Scientist: The target is the PTS fructose transporter subunit IIB: MKIVAITSCATGIAHTYMAAEAIKKICKQKGHECKVEMQGALGIEDKLKDVDIKEADIIVFANDVGISKIERFDAYKDKIRKLTPHAVIQNPSIIFEE

The starting nanobody, numbered sequentially along its chain, is: EVQLVESGGGVVQPGGSLRLSCAASGFTSGLPFIYWYRQAAGIERELIAAILLGGRIKYVDSVKGRFTISRDNSENTMYLQMNSLRAEDTGLYYCATELVGPDGESTFYWGQGTLVTVSS

The two are predicted to dock like this:
Amino acid sequence: MKIVAITSCATGIAHTYMAAEAIKKICKQKGHECKVEMQGALGIEDKLKDVDIKEADIIVFANDVGISKIERFDAYKDKIRKLTPHAVIQNPSIIFEE
Amino acid sequence: EVQLVESGGGVVQPGGSLRLSCAASGFTSGLPFIYWYRQAAGIERELIAAILLGGRIKYVDSVKGRFTISRDNSENTMYLQMNSLRAEDTGLYYCATELVGPDGESTFYWGQGTLVTVSS
Repeated sequence: MKIVAITSCATGIAHTYMAAEAIKKICKQKGHECKVEMQGALGIEDKLKDVDIKEADIIVFANDVGISKIERFDAYKDKIRKLTPHAVIQNPSIIFEE
Repeated sequence: EVQLVESGGGVVQPGGSLRLSCAASGFTSGLPFIYWYRQAAGIERELIAAILLGGRIKYVDSVKGRFTISRDNSENTMYLQMNSLRAEDTGLYYCATELVGPDGESTFYWGQGTLVTVSS
């Protein structure tokens, strides 16, 4: 499968990056392709391209705050999993649950 | 209890350099997140440089190419090398770390700051 994600947290800096690492790690362990855009205190990193979003089987929003440029996902709402950075850090396998 | 102590601040002319140090103690598992903040008069603290999970290093644009964050794990010391200093770099510089507990809650630990004055 191909997984794309956005991580972003309201407080602290660490949760954005820990959630991204947790998602990348579980995807690698299960043999899935994975790209994670981090919208953190130091700006947007590893920004998803339109083709990445179009080809994704699962789109993960691991966020406590609003996502920049969320309109990129308007055509793909049926693939979106709305989670929090904390939940993904605690149990990253929840990204695969309906 | 995590304790952070900054040193190395002082008065320097524009174009000059300073190296700030941050001595860390009181932790049991290492410090995966190391931050430098600065605070100019009348402004809130701003994050300027970070060592992040996996050793990833990031800077805000205003210091990129001029400042270098690093650490020496054998002595639990973090550094900020500041080159090509400008008057707008004047402020109180804080090192900080963020620890995330088993419940996922984060706690920040701060030093007391070291003053950097860039003045002709």

Colleague: All structures and binding effects here are computed, not measured.

Scientist: What do K58M and G104L do to the nanobody?

Colleague: The pair is favored by the calculation and gives the working design. In CDR3, L104 keeps glycine's backbone hydrogen bond to target H15 and adds a side chain against target H86, I89 and Q90. In CDR2, M58 gains target Y17. Added hydrophobic burial may outweigh binder D103's lost hydrogen bond, though neither change is isolated.

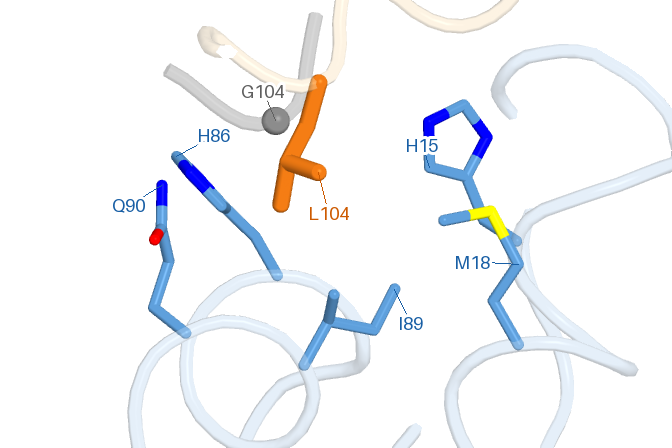
G104L is shown with target H15, H86, I89 and Q90, with the old residue gray, the new orange and the target's blue. The close-ups each come from a single predicted structure, whose polar contacts are dashed; the text follows the consensus of the predictions, so the two can differ.

Scientist: What about L52Y with R56Y?

Colleague: They are predicted to be neutral, so the working design stays. Position 52 still meets target Y17, while Y56 trades a salt bridge with target D46 for contact with target Y17 and M38. Gains and losses may cancel.

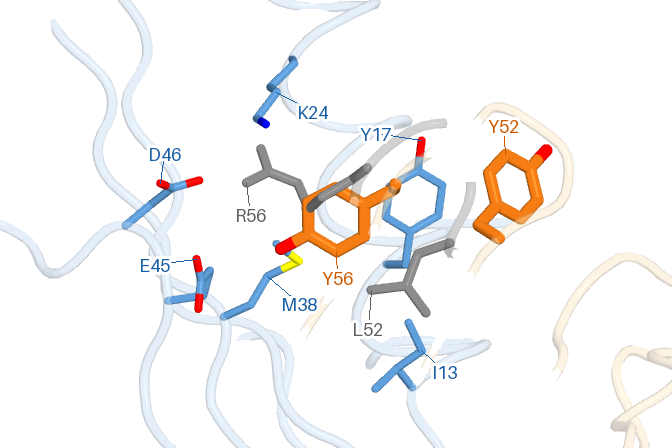
R56Y and L52Y appear with target Y17, M38 and D46.

Scientist: And L53I with M58R?

Colleague: These are predicted to be tolerated, without advantage, and are not kept. R58 forms a salt bridge with target E45 but leaves target Y17, which I53 picks up in place of target M18. It looks like an even exchange.

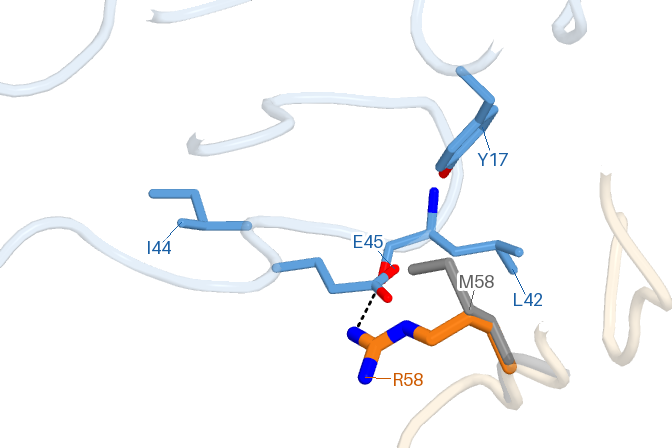
M58R is drawn with target Y17, L42 and E45.

Scientist: Suppose R56Y comes with V100W?

Colleague: That is strongly disfavored by the calculation, and no reliable binding arrangement emerges. Binder V100 rests against target M18, where tryptophan may be too bulky. R56Y's earlier tolerance casts suspicion on V100W without proving it responsible.

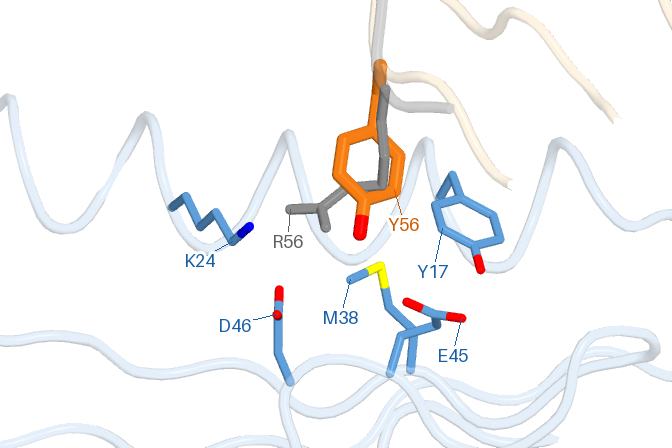
R56Y is shown with target Y17, E45 and D46.

Scientist: How do Y35F and E98Q fare?

Colleague: They are predicted to be severely damaging, leaving the nanobody's placement uncertain. In the working design, Y35 touches target I13, and E98 hydrogen-bonds to the backbone of target I13 and A14. Removing the hydroxyl and the charge hardly alters size, suggesting that polar chemistry matters here.

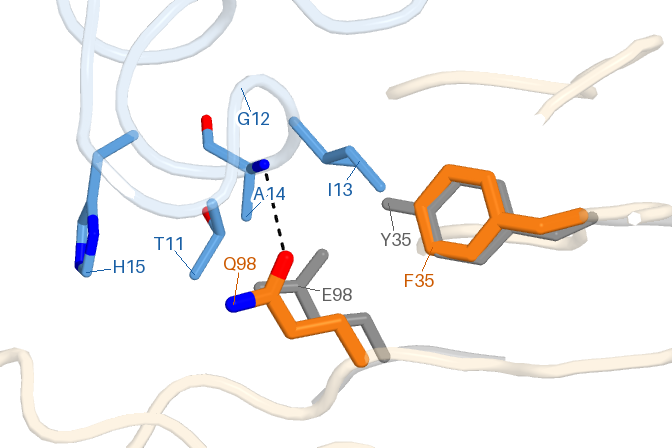
E98Q and Y35F appear with target G12, I13 and A14.

Scientist: What of E98R with S106T?

Colleague: This design is far less likely to bind, by the model, and has no dependable pose. Binder S106 only grazes target H15. The likelier problem is a long, positive arginine facing backbone amides that suit glutamate.

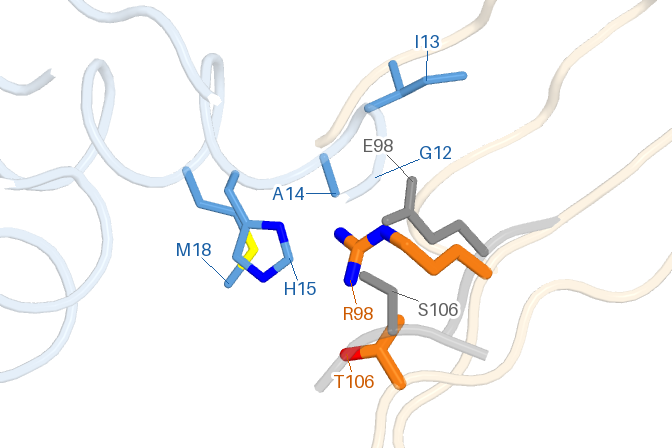
E98R and S106T are overlaid on the earlier design's pose, with target I13, A14 and H15.

Scientist: And L52T alone?

Colleague: It is predicted to stabilize the complex and joins the working design. T52 still touches target Y17. In CDR1, F33 gains target I13 and Y17, and Y35 gains target G12, although binder L53 and M58 lose contacts. The smaller residue may let CDR1 settle closer.

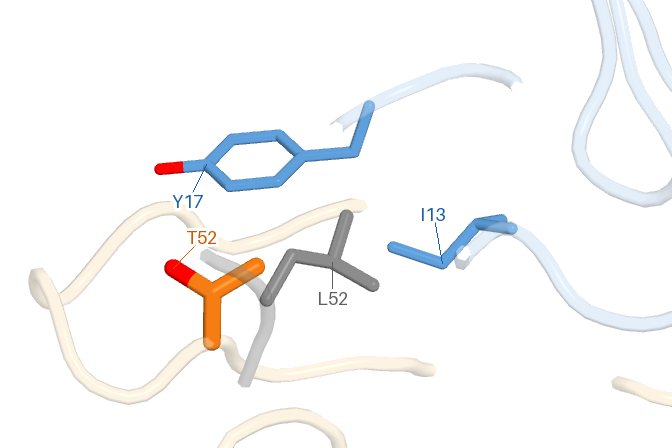
L52T is drawn with target I13 and Y17.

Scientist: What happens with A50Y and S106L?

Colleague: They are predicted to be deleterious. Y50 leaves target I13 for Y17 and L42 and hydrogen-bonds to target E45, while L106 meets target A14 and H15. However, binder Y35 loses the hydrogen bonds it now makes to the backbone of target I13 and A14. Extra bulk may displace it.

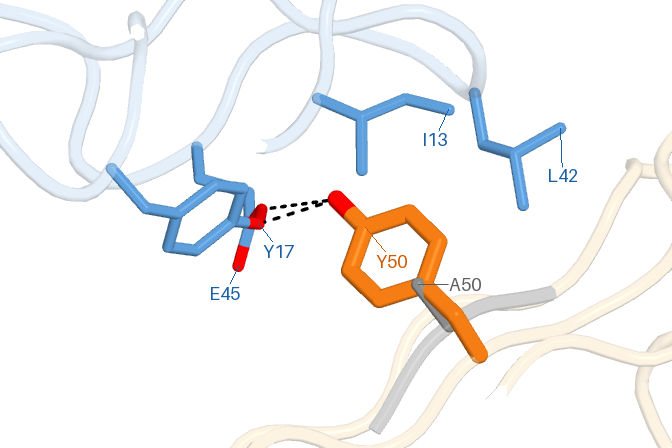
A50Y appears with target I13, Y17, L42 and E45.

Scientist: How about F33G with R56K?

Colleague: The calculation heavily disfavors them. Glycine gives up the ring's contacts with target I13, A14, Y17 and M18, probably leaving a hydrophobic gap. K56 keeps the salt bridge to target D46 but not E45, and binder Y35 loses its hydrogen bonds.

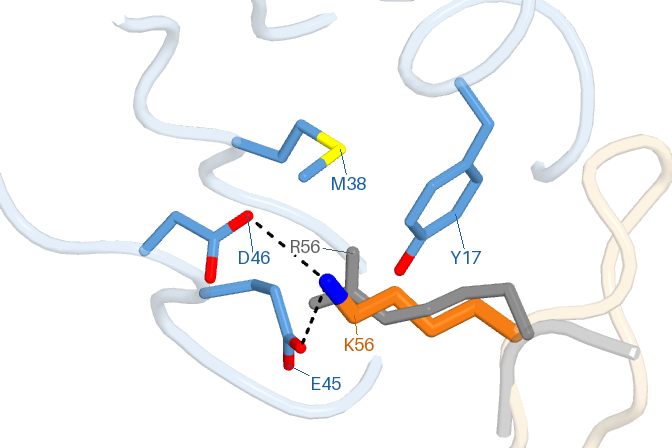
R56K is shown with target Y17, E45 and D46.

Scientist: And F33P by itself?

Colleague: It is predicted to destabilize the complex greatly. Proline makes no lasting target contact, and binder Y35's hydrogen bonds disappear again. This isolates position 33, whose ring seems both to cover the hydrophobic patch and to support its neighbor.

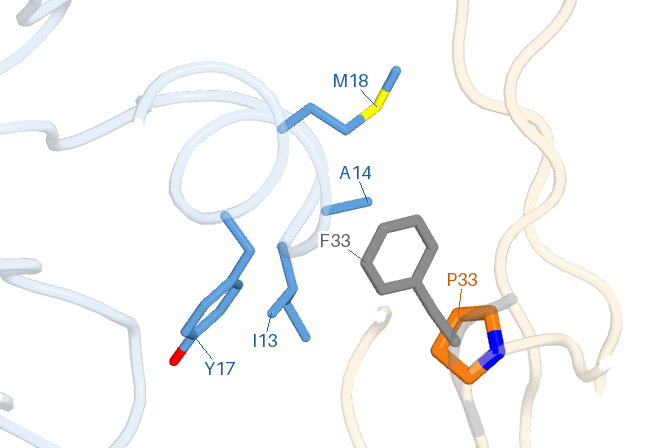
F33P is drawn with target I13, A14, Y17 and M18.

Scientist: What does R56L do?

Colleague: Binding becomes less likely, by the model. Leucine retains contact with target Y17 but cannot form arginine's salt bridges to target E45 and D46. The tyrosine tolerated earlier may have compensated by also reaching target M38.

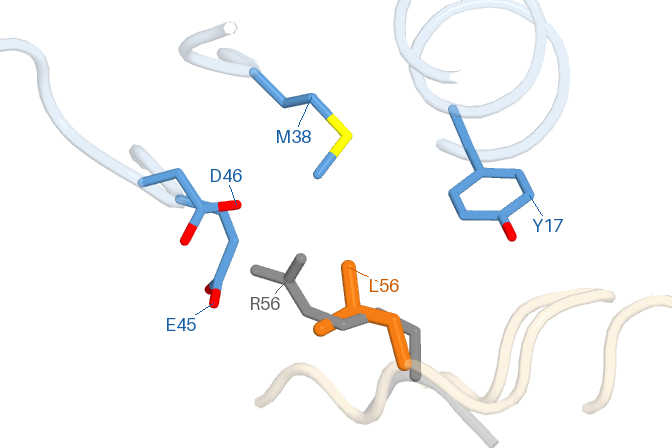
R56L appears with target Y17, M38, E45 and D46.

Scientist: What about F33W and L104V?

Colleague: Together they are predicted to be highly deleterious. W33 loses target M18, and V104 keeps leucine's side-chain partners but loses a backbone hydrogen bond to target H86. Salt bridges from binder R56 to target D46 and binder K64 to target E45 also vanish. The larger ring may shift the fit, but either change could contribute.

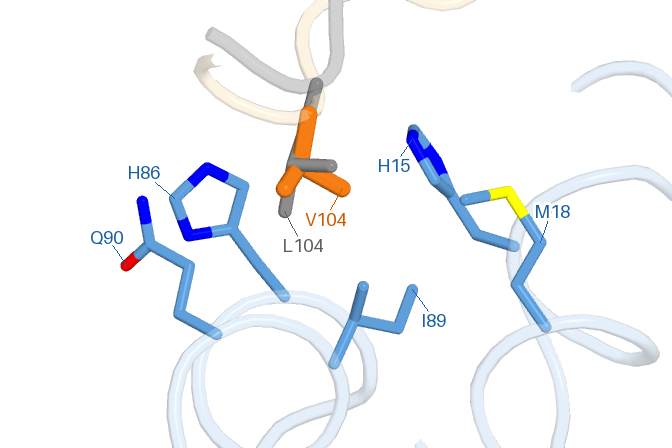
L104V is shown with target H15, H86, I89 and Q90.

Scientist: And M58N with V100M?

Colleague: The calculation disfavors this design. N58 hydrogen-bonds to target E45 but leaves target I13, while M100 adds target H15. Binder F33 loses target I13 and Y17, so the new contacts may come at the expense of central packing.

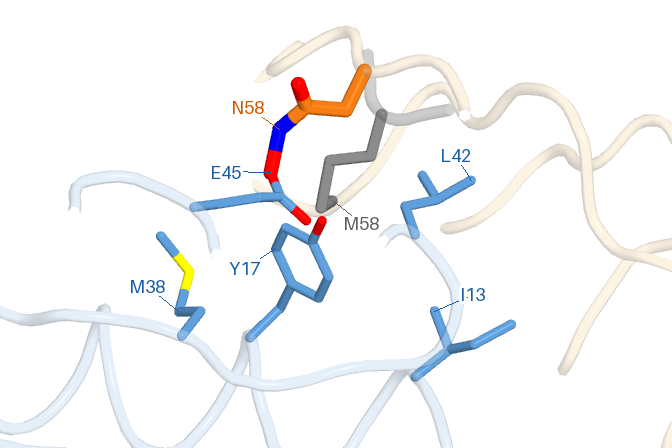
M58N is drawn with target I13, L42 and E45.

Scientist: How do G30R and I57T compare?

Colleague: They are predicted to be beneficial and enter the working design. Neither position steadily touches the target, before or after. Binder R56 no longer sits near the similarly charged target K24, which might ease repulsion, but the contacts offer no firm explanation.

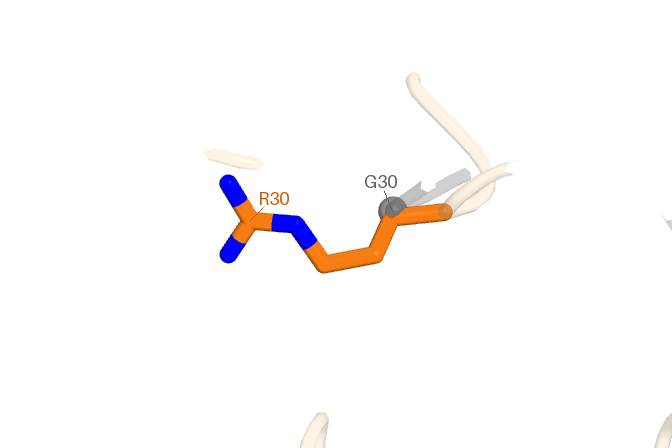
G30R is shown with no target residue near enough to draw.

Scientist: What follows from T52L with R56E?

Colleague: That combination is predicted to destabilize the complex. E56 loses the salt bridges and brings negative charge toward target E45 and D46. L52 reverses an earlier favored change, touching target I13 while binder F33 loses it. Both plausibly contribute.

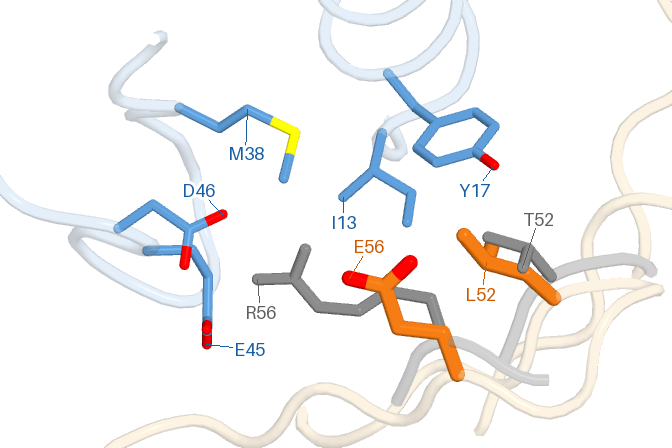
R56E and T52L appear with target I13, Y17, E45 and D46.

Scientist: And E98T with F108Q?

Colleague: They are predicted to be very damaging. T98 still touches target A14, but Q108 loses phenylalanine's contact with target T11. Binder Y35 and L47 lose target G12, and Y35's hydrogen bond to target I13 goes too, suggesting a loosened hold on that loop.

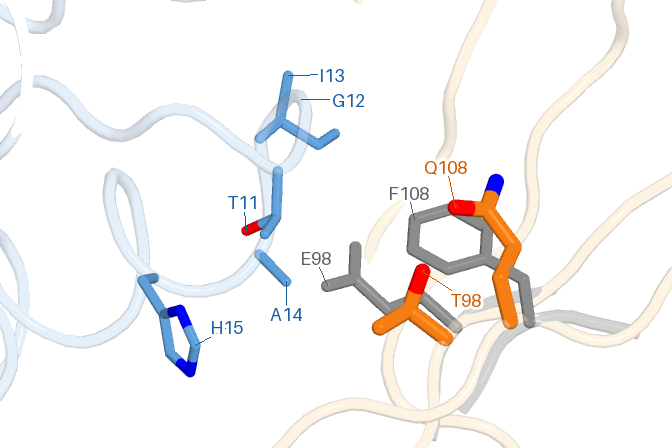
E98T and F108Q are drawn with target T11, G12, I13 and A14.

Scientist: Which design is best overall?

Colleague: The one carrying G30R, L52T, I57T, K58M and G104L, which by the model is far more likely to bind than the start: EVQLVESGGGVVQPGGSLRLSCAASGFTSRLPFIYWYRQAAGIERELIAAITLGGRTMYVDSVKGRFTISRDNSENTMYLQMNSLRAEDTGLYYCATELVGPDLESTFYWGQGTLVTVSS

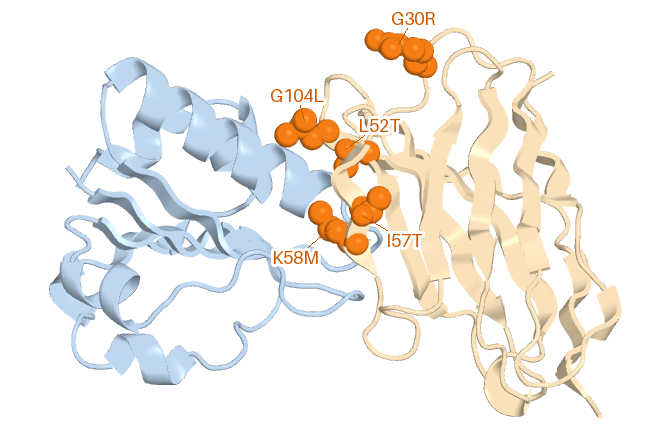
The whole final complex shows the target pale blue, the binder pale orange and side chains differing from the start as orange spheres.

Scientist: So what does this target want from a binder?

Colleague: The predictions favor a snug fit around target T11 through M18. On the binder, that means phenylalanine at 33 over the hydrophobic patch, Y35 hydrogen-bonding to the target backbone, and compact threonine at 52. They also favor keeping E98, F108 and the small A50 and V100, though that evidence comes from paired changes. Around this core, they favor arginine at 56 facing target E45 and D46, and the hydrophobic pair M58 and L104, the latter reaching target H86, I89 and Q90. They argue against removing the ring at 33, crowding 50 or 100, putting leucine or an acid at 56, and adding contacts that disturb binder F33 or Y35.